# Editing a nanobody against a Bradyrhizobium DUF309 protein

A tryptophan, with its broad aromatic ring, marked a helical site on the target, a DUF309 domain-containing protein from Bradyrhizobium. Glutamates, arginines and nonpolar side chains shared the site. All structures and outcomes here were computed, so every verdict on binding is a prediction rather than a measurement.

Target sequence: MEGLRGPLPHLRYGLALNDRGYFWESQEVLEAVWAAAPQGGRERILLRACIQIANANLRLRMQKAHSAARLFGDALGELRSLTSRKAAPAGDGFVESFPIPALTALLQAKLGRPQLSKADWIAISAIVRS

Starting nanobody: QVQLQESGGGLVQAGGSLRLSCTVSGRDFSIGTMGWFRQAAGKGREFVAAMGPLLGRTYHTDSVKGRFTISKDSAKNTMYLQMNSLKPEDTAVYYCAHRLSVLDATKPEEYENWGQGTQVTVSS

In silico complex, binder last:
């Protein structure tokens, strides 16, 4: 039986909430993980991007496509700034194993569409698992 | 759409207390971040306090920390600002505001819905 310790189980839970359509609740859980992460670390940048994606998914459900596109763009900017930063010498936990290129490509594809719709929400946990 | 209405403002002597209320229409109260801002004559809107996400975390600007307490009663769809030890510098129109994000709670430009405001006047 695996014990749930540190931030990784809460990260997985927050991402799973998003993928099950609990977009606001996902933001709440991920913000808690964000608050516990090292200040100035790559973890906070990644978590902020995930929160912005969950918020964009909420906006798409509410048929606020322009707000969602802005949030996807913000998340893309965060991920791009992340790839220009170096990992801490002791490593930065879940960031090193996170599929940042895949999520970046998906955000770019969504932003390339002329108009986002409800169907364009992003399932983050599925990307992480693959 | 979220609709907000403030109440509880008024005239009070320095050192006194007031409790402001912000009643929220609809089910959007359980979704989003709520905050209090104030605007003194001739100035921009200043962050006062906000309620964070599920963990009950609150944020207060330094000048009100220890004197003002933000809270909510979800059953009544109402947010409160308890203001104690009031000073003349606290004189302003107080606004409640709502946003659909957990991040950047202190920036007024990030809030999507605003009440019409309630005047608080603190005399010396």
């Amino acid at each position: 039986m695996e014990g749930l310790r540190g931030p990784l189980p809460h990260l997985r839970y927050g991402l799973a909430l998003n993928d099950r359509g609990y977009f606001w609740e996902s933001q709440e859980v991920l913000e808690a993980v964000w608050a516990a992460a090292p200040q100035g670390g790559r973890e906070r940048i990644l978590l902020r991007a995930c929160i912005q994606i969950a918020n964009a998914n909420l906006r798409l459900r509410m048929q606020k496509a322009h707000s969602a596109a802005r949030l996807f763009g913000d998340a893309l900017g965060e991920l791009r700034s992340l790839t220009s930063r170096k990992a801490a010498p002791a490593g930065d936990g879940f960031v090193e194993s996170f599929p940042i290129p895949a999520l970046t490509a998906l955000l770019q594809a969504k932003l390339g569409r002329p108009q986002l719709s409800k169907a364009d929400w992003i399932a983050i946990s599925a990307i992480v698992r693959s | 759409q979220v609709q907000l209405q403030e109440s509880g403002g008024g005239l009070v002597q320095a050192g006194g207390s007031l409790r402001l209320s912000c009643t929220v229409s609809g089910r959007d109260f359980s979704i989003g971040t709520m905050g209090w801002f104030r605007q003194a004559a001739g100035k921009g809107r200043e962050f006062v306090a906000a309620m964070g996400p599920l963990l009950g975390r609150t944020y207060h600007t330094d000048s009100v920390k220890g004197r003002f307490t933000i809270s909510k009663d979800s059953a009544k769809n109402t947010m409160y600002l308890q203001m104690n030890s009031l000073k003349p510098e606290d004189t302003a129109v107080y606004y409640c505001a709502h946003r659909l994000s957990v991040l950047d709670a202190t920036k007024p430009e990030e809030y999507e819905n605003w009440g019409q405001g309630t005047q608080v006047t603190v005399s010396s």

Numbering runs sequentially along each chain, without an antibody scheme. Initially, the binder's Ile31 in loop CDR1 lay against target Trp24, and its Leu54 in CDR2 against target Glu28. CDR3 contributed nonpolar contacts and salt bridges. Each variant was compared with the working design, the best so far.

## Gly32Tyr

Gly32Tyr ranked far worse in the prediction and was discarded. The binder's CDR1 glycine had only grazed target Trp24, and with tyrosine no reliable pose emerged. Glycine has no side chain, so a ring may have needed room that this spot lacked.

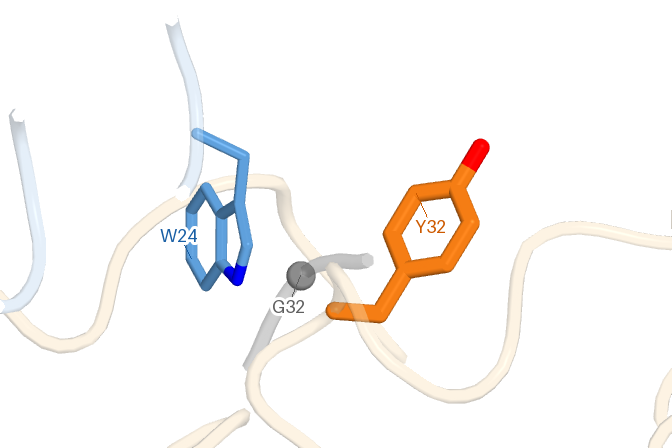
Gly32Tyr overlaid on the earlier pose near target Trp24, with the old residue gray, the new one orange and the target blue. Throughout, dashed lines are the polar contacts of just the one model drawn; the text follows the consensus of the predictions, so the two can differ.

## Glu112Arg

The modelled interface deteriorated sharply with Glu112Arg, which was dropped. The CDR3 glutamate had formed a salt bridge with target Arg59, whereas the variant could not be placed confidently. Reversing the charge probably turned attraction into repulsion.

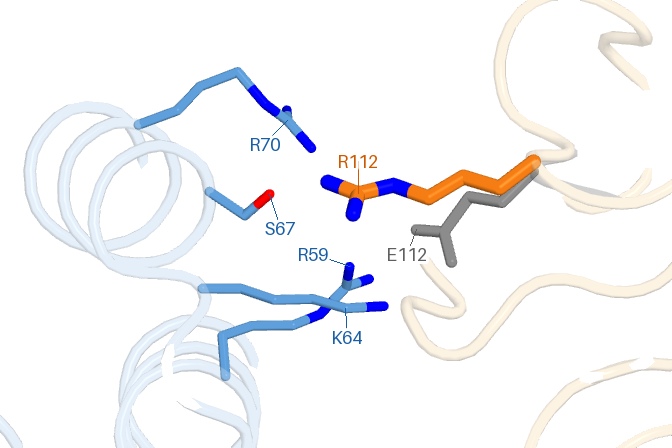
Glu112Arg overlaid on the earlier pose, with target Arg59, Lys64, Ser67 and Arg70.

## Pro53Ile

Pro53Ile came out ahead in the prediction and entered the working design. Both side chains merely brushed target Glu28, but other binder residues gained contacts: Leu54 with target Trp24, Leu55 with target Val29, and Val102 with target Ile51. Removing proline's backbone constraint may have let CDR2 settle closer.

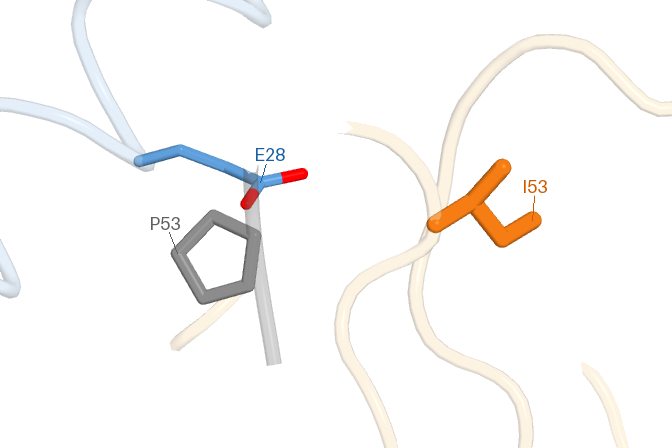
Pro53Ile beside target Glu28, with the old binder overlaid on the new pose.

## Asp28Phe + Thr33Val + Tyr59Arg + Leu100Phe

Together, these edits were predicted to improve binding, and all were kept. In CDR1, Phe28 reached target Met62 where aspartate had made no lasting contact, and Val33 rested against target Trp24, which threonine had only skimmed. In CDR3, Phe100 added target Leu58 to leucine's contacts with target Arg59 and Met62, while its backbone hydrogen bonding moved from target Asn55 and Arg59 to Gln27.

The binder's new Arg59 gave up tyrosine's hydrogen bond and packing with target Glu31. Better nonpolar coverage plausibly outweighed that loss, though no edit could be credited individually.

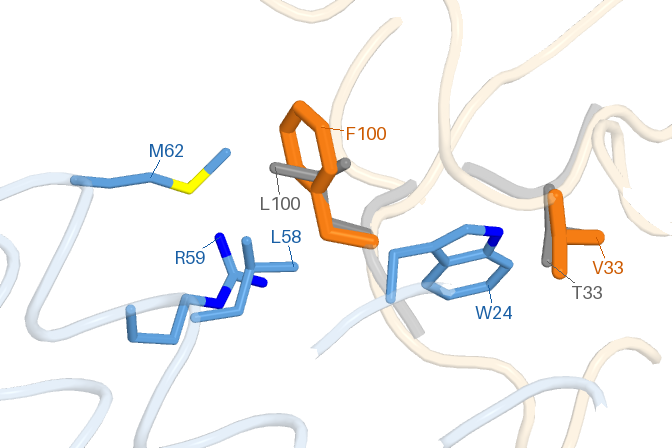
Leu100Phe and Thr33Val with target Trp24, Leu58, Arg59 and Met62.

## Ser101Thr

Ser101Thr left the predicted ranking essentially unchanged and was not adopted. Serine had lightly touched target Trp24, Gln27 and Asn55; threonine hydrogen-bonded to target Asn55 and Arg59. Meanwhile, binder Leu103 traded target Gln52 for Glu31 and Trp34, and binder Val102 lost target Ile51. The gains and losses apparently cancelled.

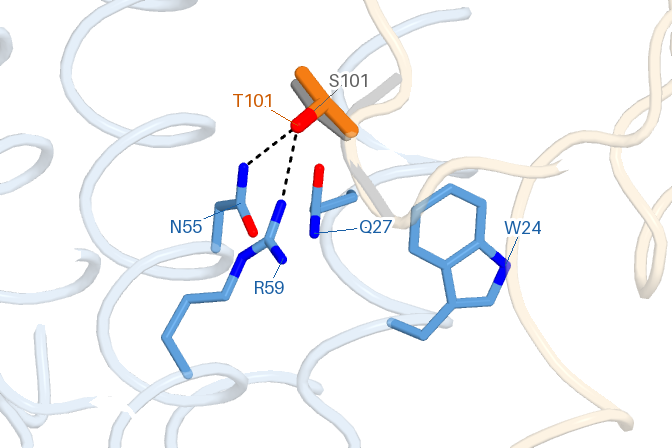
Ser101Thr with target Trp24, Gln27, Asn55 and Arg59.

## Glu110Lys

With Glu110Lys the modelled interface improved, and the edit was carried forward. Neither residue at this CDR3 position consistently touched the target, so contacts did not explain the gain.

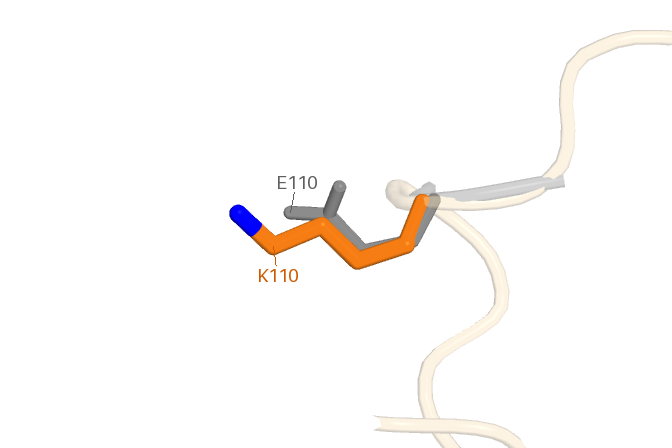
Glu110Lys, with no target residue close enough to draw.

## Gly32Glu + Val33Pro + Leu54Pro + Asp104Tyr

This combination fell far behind in the prediction and was rejected. No dependable pose remained. Previously, binder Gly32 and Val33 had bordered target Trp24, Leu54 had lain across target Trp24, Glu25 and Glu28, and Asp104 had paired with target Arg48. Prolines restrict the backbone, the new glutamate could repel target Glu28, and tyrosine cannot form a salt bridge; any of these might have contributed.

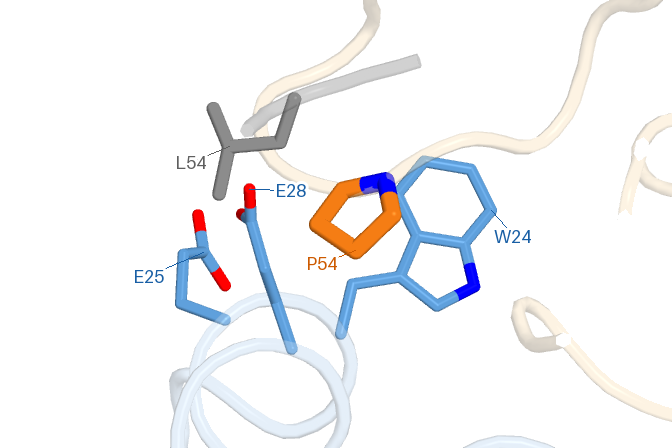
Leu54Pro with target Trp24, Glu25 and Glu28.

## Ser101Pro

Ser101Pro was predicted to impair binding severely and was set aside. Although serine's contacts with target Trp24, Gln27 and Asn55 had been light, proline left the pose uncertain. Since threonine had been tolerated, the likely problem was proline's rigid ring and missing backbone NH in a closely engaged stretch of CDR3.

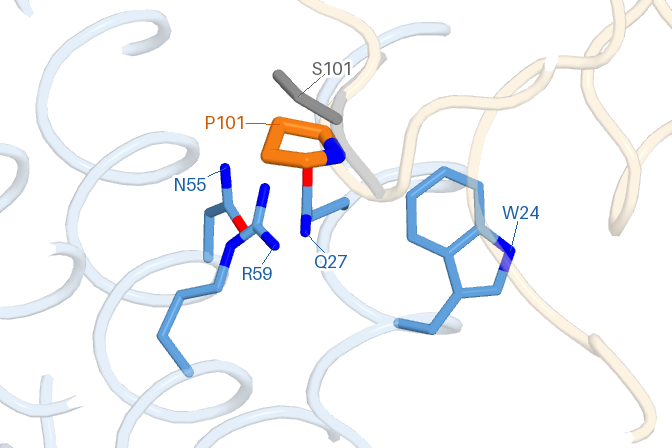
Ser101Pro overlaid on the earlier pose, with target Trp24, Gln27, Asn55 and Arg59.

## Met34Val

The prediction was about level for Met34Val, so the working design retained methionine. Neither side chain at this CDR1 position engaged the target, consistent with a neutral swap of nonpolar residues.

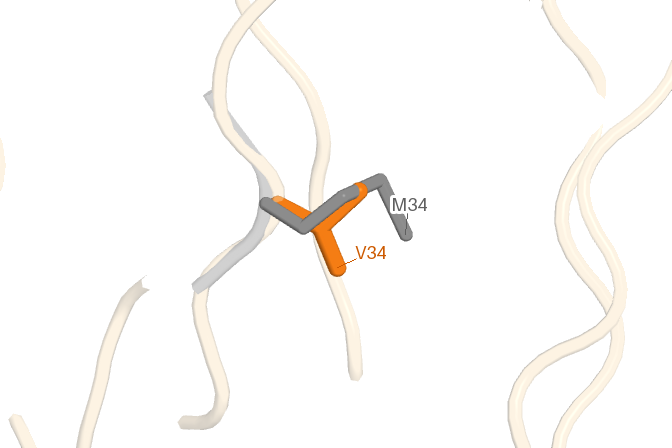
Met34Val, with no target residue near enough to show.

## Asp104Trp

Asp104Trp ranked much worse in the prediction and went no further. The CDR3 aspartate's salt bridge with target Arg48 gave way to a complex that could not be modelled reliably. Tryptophan removed the negative charge and added bulk, and either could have unsettled CDR3.

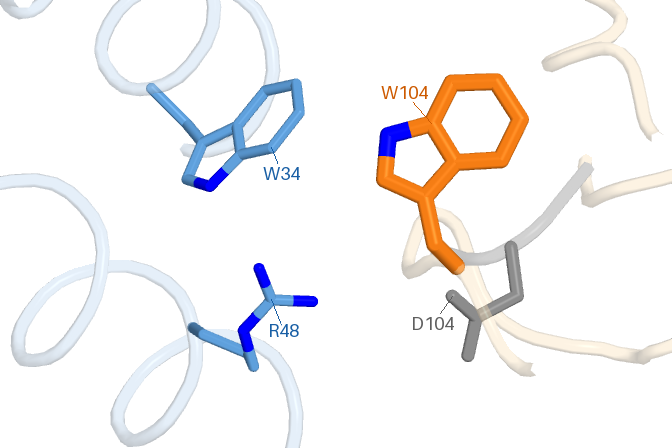
Asp104Trp with target Trp34 and Arg48.

## Phe100Met

The modelled interface deteriorated with Phe100Met, and phenylalanine stayed. Methionine kept target Met62 but lost packing against target Leu58 and Arg59, while its backbone bonding reverted from target Gln27 to Asn55 and Arg59, as with the original leucine. Binder Phe28 also lost target Met62. A flat ring seemed to cover this patch better than a flexible chain.

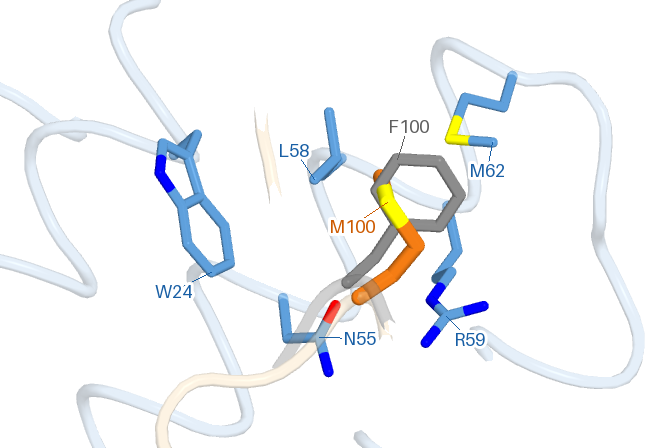
Phe100Met with target Trp24, Asn55, Leu58, Arg59 and Met62.

## Gly52Ala + Arg57Gln + Leu103Gly + Glu112Ala

These edits were predicted to impair binding greatly, and none was retained. Binder Gly52 had just touched target Glu28, Arg57 and Glu112 had formed salt bridges with target Glu31 and Arg59 respectively, and Leu103 had nestled against target Arg48, Ile51 and Gln52. No trustworthy pose survived. Losing charge pairs and nonpolar bulk together was a likely cause, but their shares could not be separated.

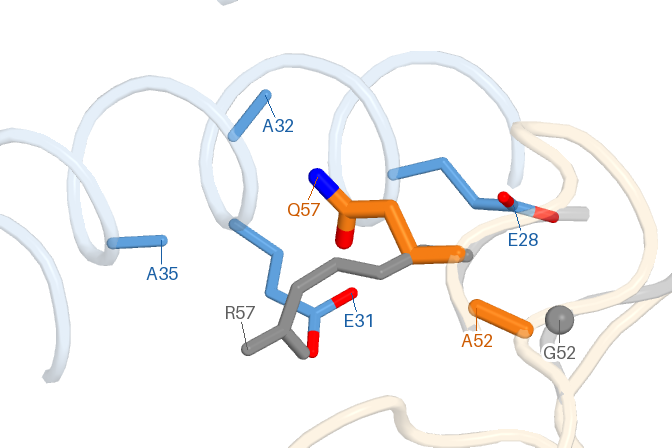
Arg57Gln and Gly52Ala overlaid on the earlier pose, with target Glu28, Glu31, Ala32 and Ala35.

## Leu54Phe + Leu55Tyr + Arg59Ser + Asp104Glu

This variant came out behind in the prediction and was not kept. Binder Tyr55 preserved leucine's contacts with target Glu28 and Val29, while Phe54 kept target Glu25 and Glu28 but lost Trp24. Serine removed the salt bridge that binder Arg59 had by then formed with target Glu31.

Binder Glu104, though still acidic, no longer paired with target Arg48, and neighbouring Leu103 lost target Gln52. The missing salt bridges may explain the decline, and they suggested that side-chain length mattered alongside charge at position 104.

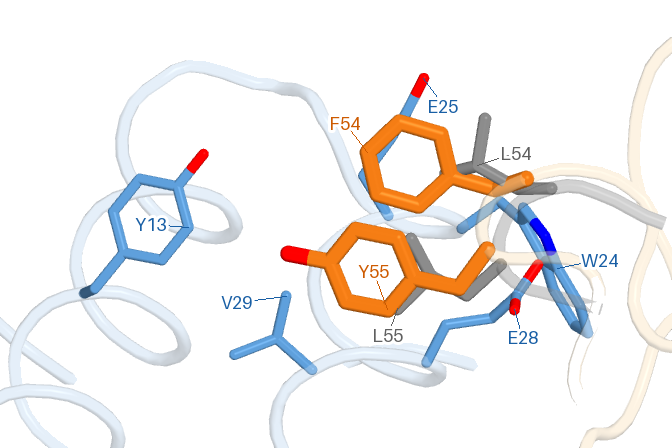
Leu54Phe and Leu55Tyr with target Tyr13, Trp24, Glu25, Glu28 and Val29.

## Val102Arg

Predicted binding suffered heavily with Val102Arg, which was discarded. The CDR3 valine had sat among target Trp24, Gln27, Glu28, Glu31 and Ile51, its backbone hydrogen-bonded to Gln27. Arginine yielded no convincing pose. Despite the nearby glutamates, the space probably suited a compact nonpolar group better than a long charged one.

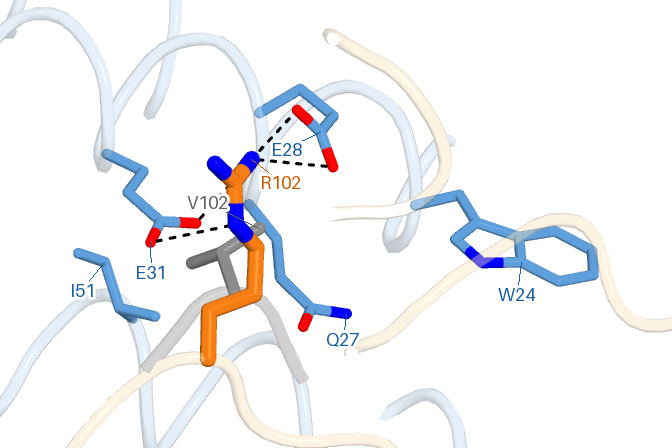
Val102Arg with target Trp24, Gln27, Glu28, Glu31 and Ile51.

## Phe28Tyr + Gly32Ile + Gly52Ser + Val102Ala

The modelled interface deteriorated markedly with this set, so the working design stood. Binder Tyr28 still met target Met62, Ile32 touched the target as lightly as glycine had, and Ser52 gained a hydrogen bond to target Glu28. Ala102, however, kept only target Glu31 from valine's partners.

Packing also disappeared between binder Ile31 and target Leu58, binder Val33 and target Trp24, and binder Arg57 and target Glu31. Underfilling at 102 and crowding at 32 were both plausible causes.

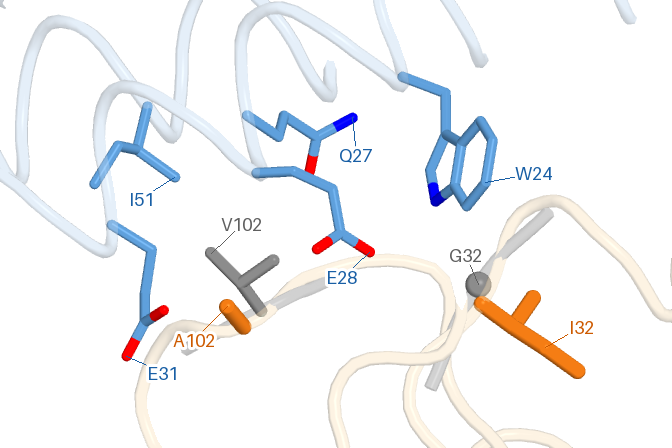
Val102Ala and Gly32Ile with target Trp24, Gln27, Glu28, Glu31 and Ile51.

## Met34Val + Gly52Ser + Leu54Gly + Ala105Val

This variant ranked better in the prediction and became the working design. Binder positions 34 and 105 remained without lasting target contacts, while Ser52 brushed target Trp24 and Glu31 in addition to Glu28. Gly54 surrendered leucine's packing and its backbone hydrogen bond to target Glu28, and binder Leu55 lost target Val29. Contacts did not account for the gain, although glycine may have eased the CDR2 turn.

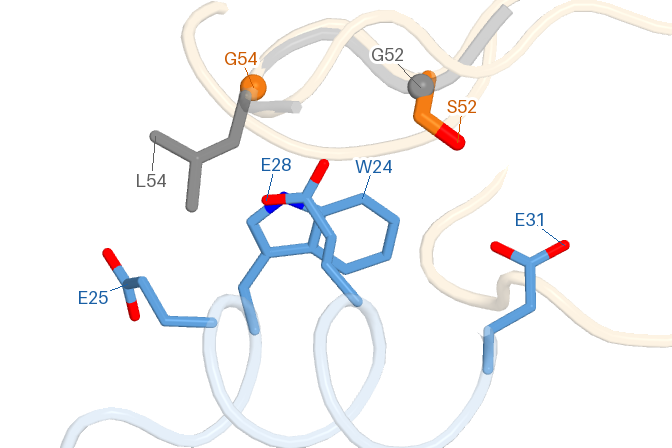
Leu54Gly and Gly52Ser with target Trp24, Glu25, Glu28 and Glu31.

## The resulting design

That last variant was the best overall, with a confidently predicted interface that ranked far above the start. It carried Asp28Phe + Thr33Val + Met34Val + Gly52Ser + Pro53Ile + Leu54Gly + Tyr59Arg + Leu100Phe + Ala105Val + Glu110Lys.

Final nanobody: QVQLQESGGGLVQAGGSLRLSCTVSGRFFSIGVVGWFRQAAGKGREFVAAMSIGLGRTRHTDSVKGRFTISKDSAKNTMYLQMNSLKPEDTAVYYCAHRFSVLDVTKPEKYENWGQGTQVTVSS

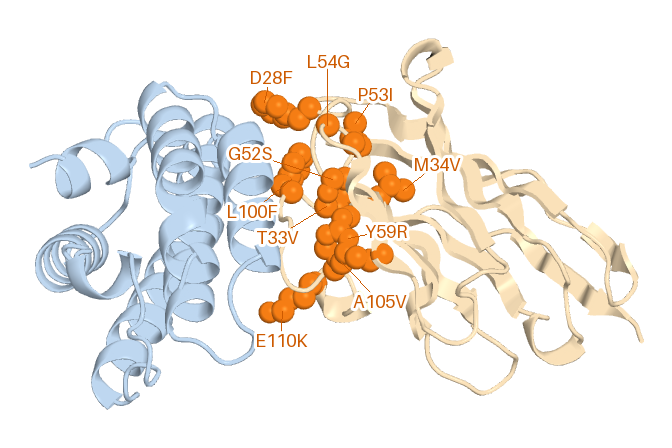
The final complex, with the target pale blue, the binder pale orange and side chains that differ from the start as orange spheres.

## What this target wants from a binder

The predictions favored nonpolar side chains fitted to the helices: binder Ile31, Val33 and a compact Val102 around target Trp24, and Leu103 against target Ile51. They preferred an aromatic Phe100 over target Leu58 and Met62, with binder Phe28 also reaching Met62. Backbone hydrogen bonds linked binder Leu55 to target Glu28, and binder Phe100 and Val102 to target Gln27.

They also favored complementary charges: binder Asp104 for target Arg48, binder Glu112 for target Arg59, and binder Arg57 and Arg59 for target Glu31, although the arginines were only changed alongside other edits.

The changes to avoid, by these predictions, were enlarging binder Gly32, putting proline at 101, swapping Val102 for a long charged residue or perhaps a smaller one, and replacing the acids at 104 or 112.